The target is a YabP/YqfC family sporulation protein from Bacillota, or possibly one domain of it.

Target sequence: MPRDVALGESIITLTGKREMMVENYKGIVEYDENKLKIKTKHGFVELEGNKFLITYLTDDEIKVTGHIQHIKLENLI

The site is mostly strand, comprising target I28, V29, Y31, D32 and F52 through L57, with Y25, E33, T58 and D59 in loops. The binder is a nanobody, and numbering runs sequentially along each chain rather than by an antibody scheme.

Starting design: QVQLVESGGGLVQAGGSLKVSCAASGRPLRFYDVAWFRQAPGKEREFVSGIDVIGSTEYADSVKGRFTISRDNTKNTVSLQMDSLKPEDTAVYYCAARRPSYLTQARPEDYDYWGQGTQVTVSS

Folding the sequences together gives this model.
């Protein structure tokens, strides 16, 4: 088990500007063609752009494709 | 907001088939988990079938093997094909939508948007 997953961290993998995979996510907060907001243990990951489509979804993994313009990482302080 | 309208209900004899459809306006259904619920007189609204944003489906035990849920994002609809109908399937069928969630079974209170319902009556 990777160390960061064992400590409860999410792994965010970006493939160019067209794909994001999140491992160890906690929930989906918003989803439409221009926005995806995902809850993690310590905060949120938010994508802004267009043509977003969730292509893979399990209880701890999510993959989205589309045209990513902005990525925002938000913490709960 | 998404607005939902059911259609395709009617009267059918036991053993027959019927297809109900849920059409959406306002927003594309591809961004929502969609489910069918049903309510018979004097009973609570119960889950029938659901389809999530990636196409995974769920069915209540009472309808498995007889009902098939499908999504058509081009027509912005979700449909429920009901085969081998029984009198106990008689109910008002409701289409409901929610933002995506990884839940294996859902309750009516988990859904934010509802249609008006369509009556399905199965005669013996």
């Amino acid at each position: 088990m990777p160390r960061d997953v064992a400590l409860g961290e999410s792994i965010i993998t970006l493939t160019g500007k067209r794909e994001m995979m999140v491992e160890n996510y906690k929930g989906i907060v918003e989803y439409d063609e221009n926005k995806l907001k995902i809850k993690t243990k310590h905060g949120f990951v938010e994508l802004e752009g267009n043509k977003f489509l969730i292509t893979y979804l399990t209880d701890d993994e999510i993959k989205v494709t589309g045209h990513i313009q902005h990525i925002k990482l938000e913490n709960l302080i | 907001q998404v607005q939902l309208v059911e259609s395709g209900g009617g009267l059918v004899q036991a053993g027959g088939s019927l297809k109900v459809s849920c059409a959406a306006s306002g927003r594309p259904l591809r961004f929502y988990d969609v489910a069918w619920f049903r309510q018979a007189p004097g009973k609570e609204r119960e889950f029938v079938s659901g389809i999530d944003v990636i196409g995974s489906t769920e069915y209540a035990d009472s309808v498995k093997g007889r009902f098939t849920i499908s999504r058509d994002n081009t027509k912005n609809t979700v449909s429920l094909q009901m085969d081998s109908l029984k009198p106990e399937d008689t109910a008002v069928y409701y289409c409901a939508a929610r933002r995506p969630s990884y839940l294996t079974q859902a309750r009516p209170e988990d859904y934010d948007y509802w249609g008006q319902g369509t009556q399905v009556t199965v005669s013996s």

Every structure, gain, loss and neutral effect here is a computational estimate, not a measurement. Each step alters the current lead, the best design so far. Residues belong to the binder unless marked as the target's.

## Step 1: Positions 31 and 54

Problem: F31 in CDR1 rests against target Y31, D32 and E33, and I54 in CDR2 against target I54, T55 and L57. What does F31V+I54E do?

Solution: The pair is predicted to be deleterious, and the variant cannot be placed reliably on the target. A charge beside hydrophobic target side chains may be costly, but neither substitution is isolated.

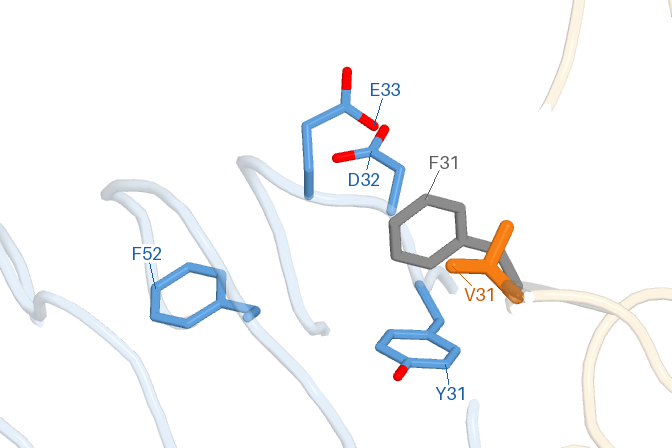
F31V is overlaid on the earlier pose, with the old side chain gray, the new one orange and target Y31, D32, E33 and F52 blue. Dashes in these pictures mark polar contacts in a single prediction; the text follows the consensus of the predictions, so the two can differ.

## Step 2: Positions 27, 54 and 99

Problem: R27 in CDR1 forms a salt bridge with target D32, I54 lies on the target strand, and R99 in CDR3 grazes target V29. How does R27Y+I54A+R99K fare?

Solution: A deleterious effect is predicted. No dependable binding arrangement emerges, perhaps partly because alanine covers less of the strand than isoleucine.

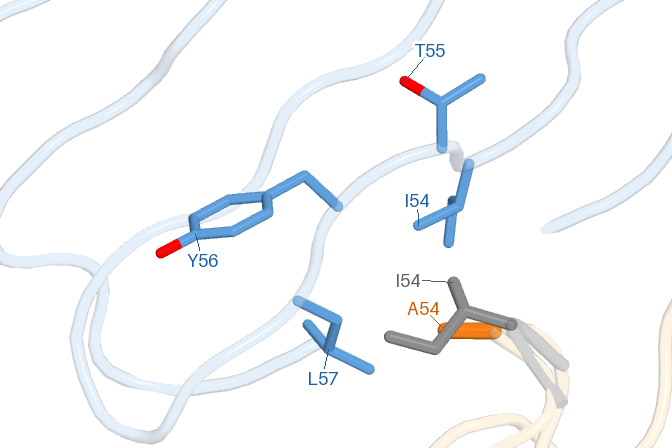
I54A is overlaid on the earlier pose beside target I54 through L57.

## Step 3: Positions 30, 54 and 99

Problem: R30 in CDR1 brushes target Y31 and E33, I54 meets target I54, T55 and L57, and R99 skims target V29. What follows from R30Y+I54D+R99E?

Solution: This set is predicted to be deleterious, leaving the complex uncertain. Removing two positive charges and adding two negative ones plausibly suits an acidic site poorly.

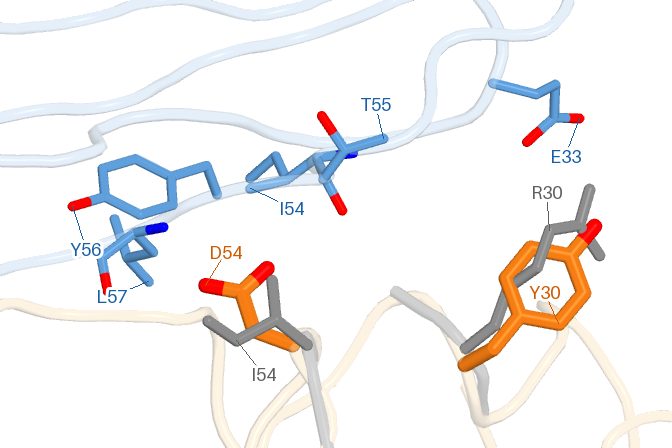
I54D+R30Y is overlaid on the earlier pose near target E33 and I54 through L57.

## Step 4: Position 99

Problem: R99 has only a glancing contact with target V29. Does the much smaller, uncharged side chain of R99S matter?

Solution: The substitution is predicted to be neutral and is not kept. Serine just reaches target I28, and the result suggests that arginine contributes little here.

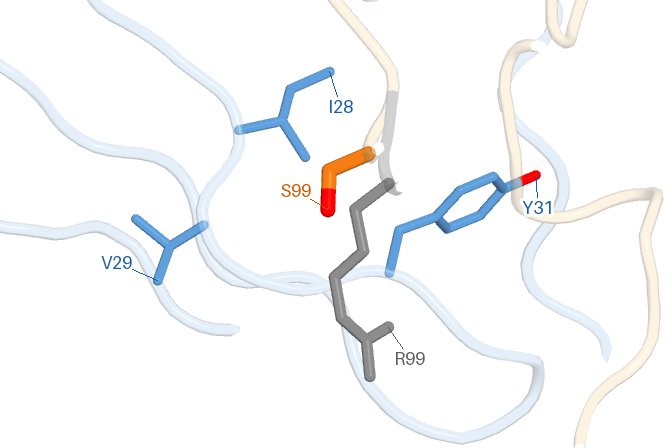
R99S appears with target I28, V29 and Y31.

## Step 5: Positions 31 and 53

Problem: F31 covers target Y31, D32 and E33, while V53 in CDR2 sits against target Y31 and I54. What comes of F31I+V53I?

Solution: The predicted effect is deleterious, with no trustworthy placement. Both positions stay hydrophobic, so shape may be the difficulty.

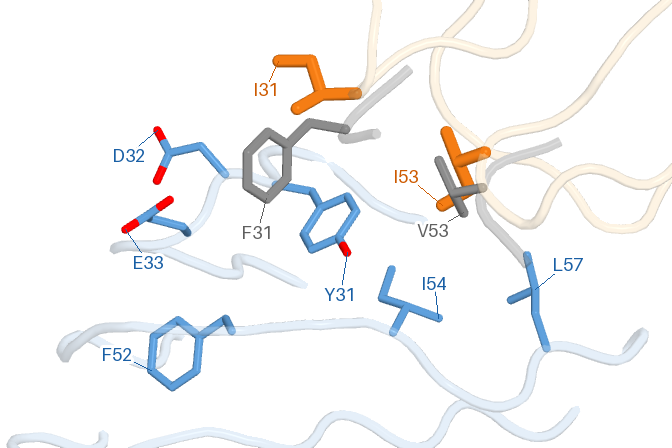
F31I+V53I is shown among target Y31, D32, E33, F52, I54 and L57.

## Step 6: Positions 30, 54 and 100

Problem: R30 lightly touches target Y31 and E33, I54 rests on the target strand, and P100 in CDR3 presses against target I28 and Y31. What about R30E+I54P+P100L?

Solution: Together they are predicted to be deleterious, and the new contacts cannot be assigned. Proline restricts the backbone, so adding one and removing another could reshape two binding loops.

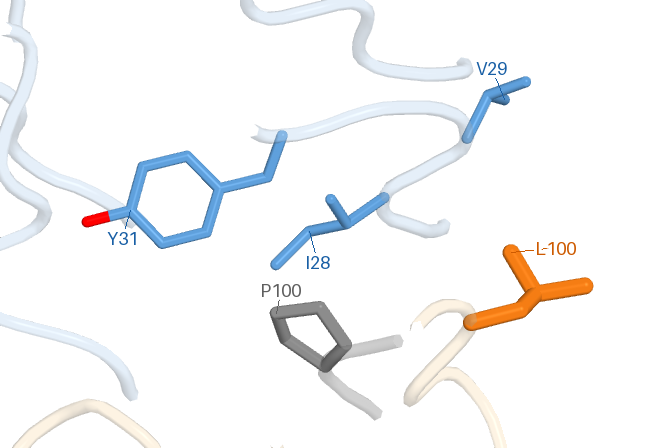
P100L is overlaid on the earlier pose beside target I28, V29 and Y31.

## Step 7: Position 31

Problem: F31 contacts an aromatic residue and two acidic ones, target Y31, D32 and E33. How does F31K fare among them?

Solution: Lysine is predicted to be deleterious, so the starting design remains the current lead. No reliable complex results, suggesting that a positive charge cannot replace the ring's packing despite the nearby acids.

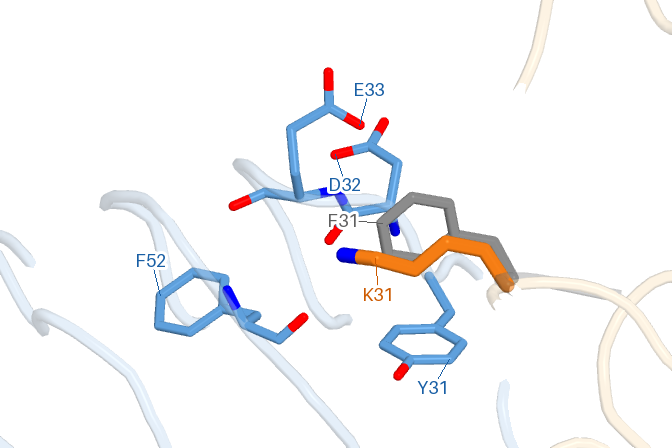
F31K is overlaid on the earlier pose near target Y31, D32, E33 and F52.

## Step 8: Positions 32 and 99

Problem: Y32 in CDR1 has no consistent target contact, and R99 only grazes target V29. What does Y32F+R99V bring?

Solution: The pair is predicted to be strongly beneficial and gives the new current lead. V99 settles against target I28, F32 still lacks a steady contact, and R27 loses its salt bridge with target D32. Hydrophobic packing by valine is a plausible cause, since serine was neutral, but Y32F may contribute indirectly.

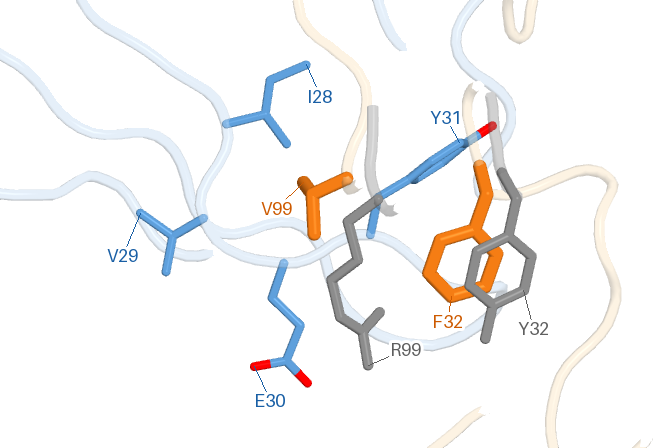
R99V+Y32F appears with target I28 through Y31.

## Step 9: Positions 30, 31 and 54

Problem: R30 brushes target Y31 and E33, F31 covers those and target D32, and I54 now meets target I54 and T55. What results from R30T+F31S+I54F?

Solution: The combination is predicted to be deleterious. F54 adds target Y56 and L57, and the R27 salt bridge returns, but T30 has no steady contact and S31 loses target E33. Reduced CDR1 packing or excess bulk at 54 could outweigh the gains.

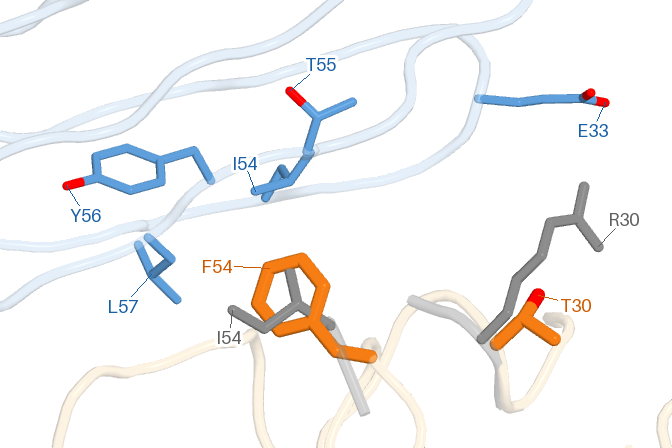
I54F+R30T is shown with target E33 and I54 through L57.

## Step 10: Positions 30, 31 and 102

Problem: R30 skims target Y31 and E33, F31 lies across target Y31 through E33, and Y102 in CDR3 rests on target T58 and D59. How does R30N+F31Y+Y102F compare?

Solution: The prediction is neutral, and the current lead stands. Both rings retain their contacts, the binder's new Y31 hydrogen-bonds to the backbone of target F52, and N30 grazes target Y31. The hydroxyl at 102 seems dispensable, although opposing effects could cancel.

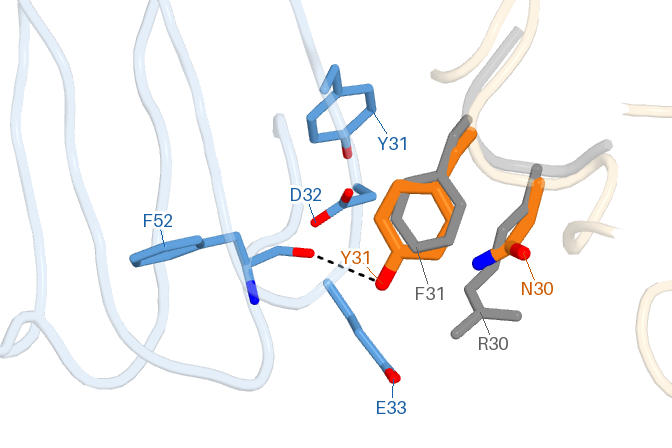
F31Y+R30N appears beside target Y31, D32, E33 and F52.

## Step 11: Positions 31, 99 and 102

Problem: F31 contacts target Y31 through E33, V99 target I28, and Y102 target T58 and D59. What happens with F31S+V99T+Y102M?

Solution: These substitutions are predicted to be deleterious as a group. S31 loses target E33, T99 stays on target I28, and M102 adds target L57. Losing two rings or putting a hydroxyl against isoleucine might be responsible.

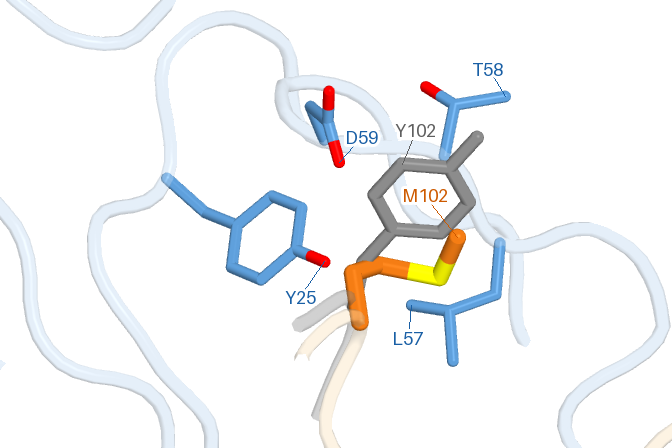
Y102M is drawn with target Y25, L57, T58 and D59.

## Step 12: Leucine at 102

Problem: The ring of Y102 lies against target T58 and D59. What does Y102L do alone?

Solution: It is predicted to be deleterious. Leucine keeps target D59 but trades target T58 for Y25 and K26, suggesting that a branched side chain fits this loop less well than tyrosine's flat ring.

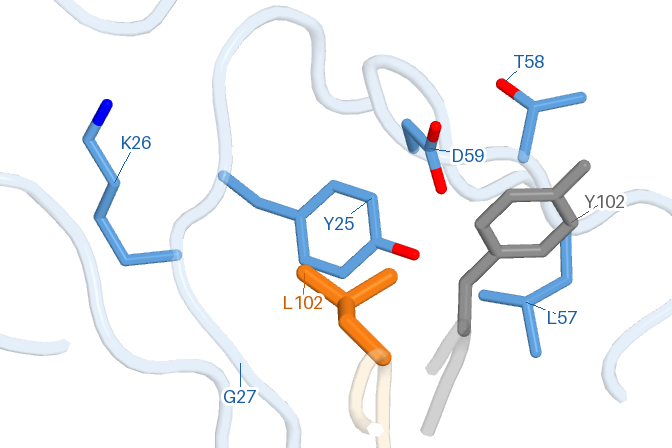
Y102L is shown with target Y25 through G27 and L57 through D59.

## Step 13: Positions 28, 31 and 54

Problem: P28 in CDR1 makes no lasting contact, F31 covers target Y31 through E33, and I54 touches target I54 and T55. What is the effect of P28N+F31V+I54L?

Solution: A beneficial effect is predicted, and all three join the current lead. N28 brushes target E33, V31 keeps target Y31 and D32, and L54 extends to target Y56. R27 regains its salt bridge with target D32, while R30 leans on target E33 and hydrogen-bonds to the backbone of target F52.

CDR1 may be settling differently, though no single substitution can be credited. F31V also appeared in step 1, so a deleterious combination does not rule out each of its members.

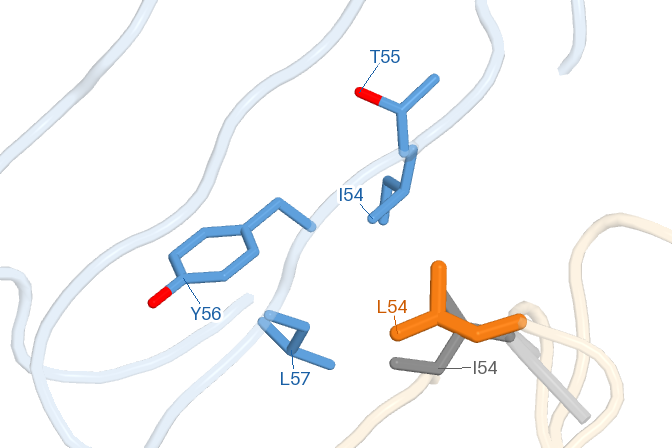
I54L appears beside target I54 through L57.

## Step 14: Positions 54, 101 and 102

Problem: L54 lies along target I54 through Y56, S101 in CDR3 just reaches target L57, and Y102 meets target T58 and D59. How does L54F+S101A+Y102W fare?

Solution: The set is predicted to be strongly deleterious. F54 adds target L57, A101 and W102 keep the same partners, and R30 stops packing against target E33. These modest shifts do not explain so large an effect, though the bulkier side chains may crowd the interface.

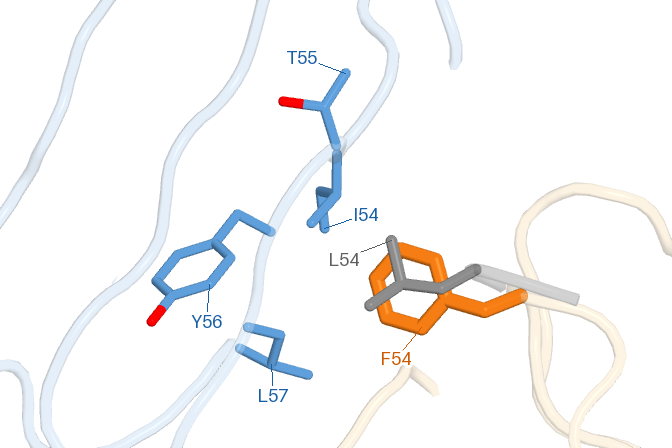
L54F is drawn with target I54 through L57.

## Step 15: Position 56

Problem: S56 in CDR2 has no steady partner on the target. Does S56N make a difference?

Solution: Asparagine is predicted to be beneficial and is carried forward. It also lacks a steady contact, but P100 gains packing against target I54 and R30 loses a salt bridge with target E33. The effect may be indirect, as the contacts offer no clear explanation.

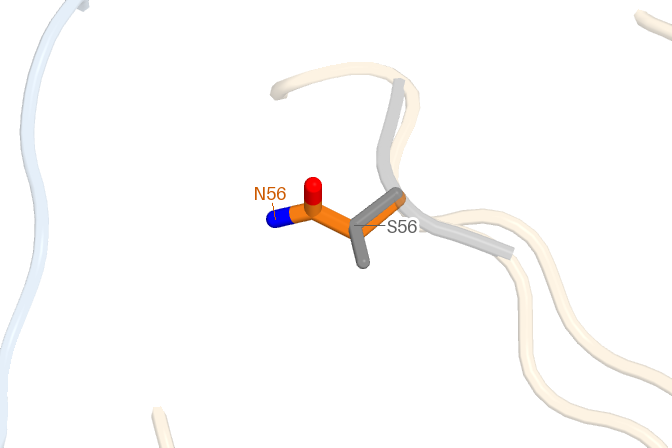
S56N is shown with no target residue close enough to draw.

## Step 16: Arginine at 102

Problem: Y102 rests on target T58 and the acidic target D59. What does Y102R do?

Solution: The substitution is predicted to be deleterious and is left out. R102 forms a salt bridge with target D59 and lies against target L57 and T58. L54 gains target L57, while P100 loses target I54. The charge pair apparently does not repay the loss of the ring and of that contact.

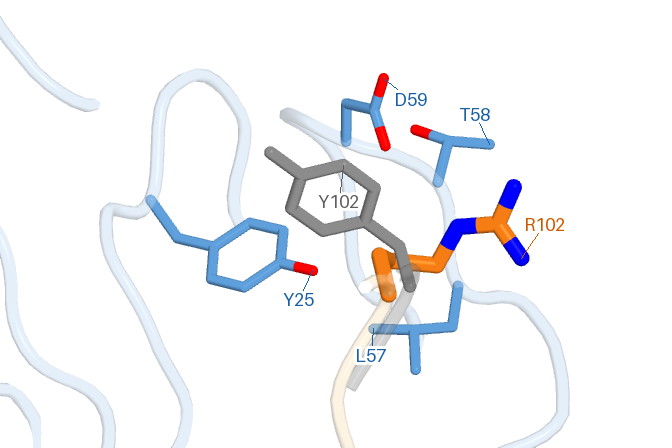
Y102R appears with target Y25, L57, T58 and D59.

## What the target wants

The best design comes from step 15 and carries P28N+F31V+Y32F+I54L+S56N+R99V. Together these substitutions are predicted to be strongly beneficial relative to the start, and the interface is modelled with confidence.

Final design: QVQLVESGGGLVQAGGSLKVSCAASGRNLRVFDVAWFRQAPGKEREFVSGIDVLGNTEYADSVKGRFTISRDNTKNTVSLQMDSLKPEDTAVYYCAARVPSYLTQARPEDYDYWGQGTQVTVSS

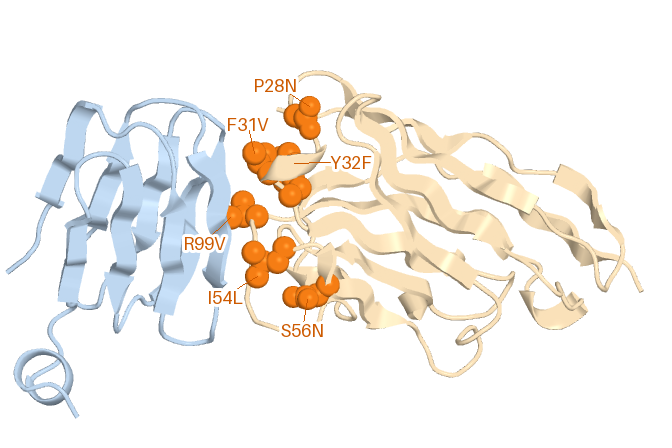
The whole final complex shows the target in pale blue and the binder in pale orange, with side chains that differ from the start as orange spheres.

The predictions favor moderately sized hydrophobic side chains over the target's strands: V31 on target Y31 and D32, L54 along target I54 through Y56, V99 on target I28, and P100 on target Y31 and I54. Two arginines supply polar contacts. R27 pairs with target D32 and hydrogen-bonds to the backbone of target Y31, and R30 bonds to the backbone of target F52. Against target T58 and D59, position 102 favors tyrosine or possibly phenylalanine, and asparagine is preferred to serine at 56.

The predictions argue most clearly against lysine at 31 and leucine or arginine at 102, each tested alone. Serine at 31, methionine or tryptophan at 102, and acidic residues, alanine, proline or phenylalanine at 54 appear only in deleterious combinations, so the case for avoiding them is less certain.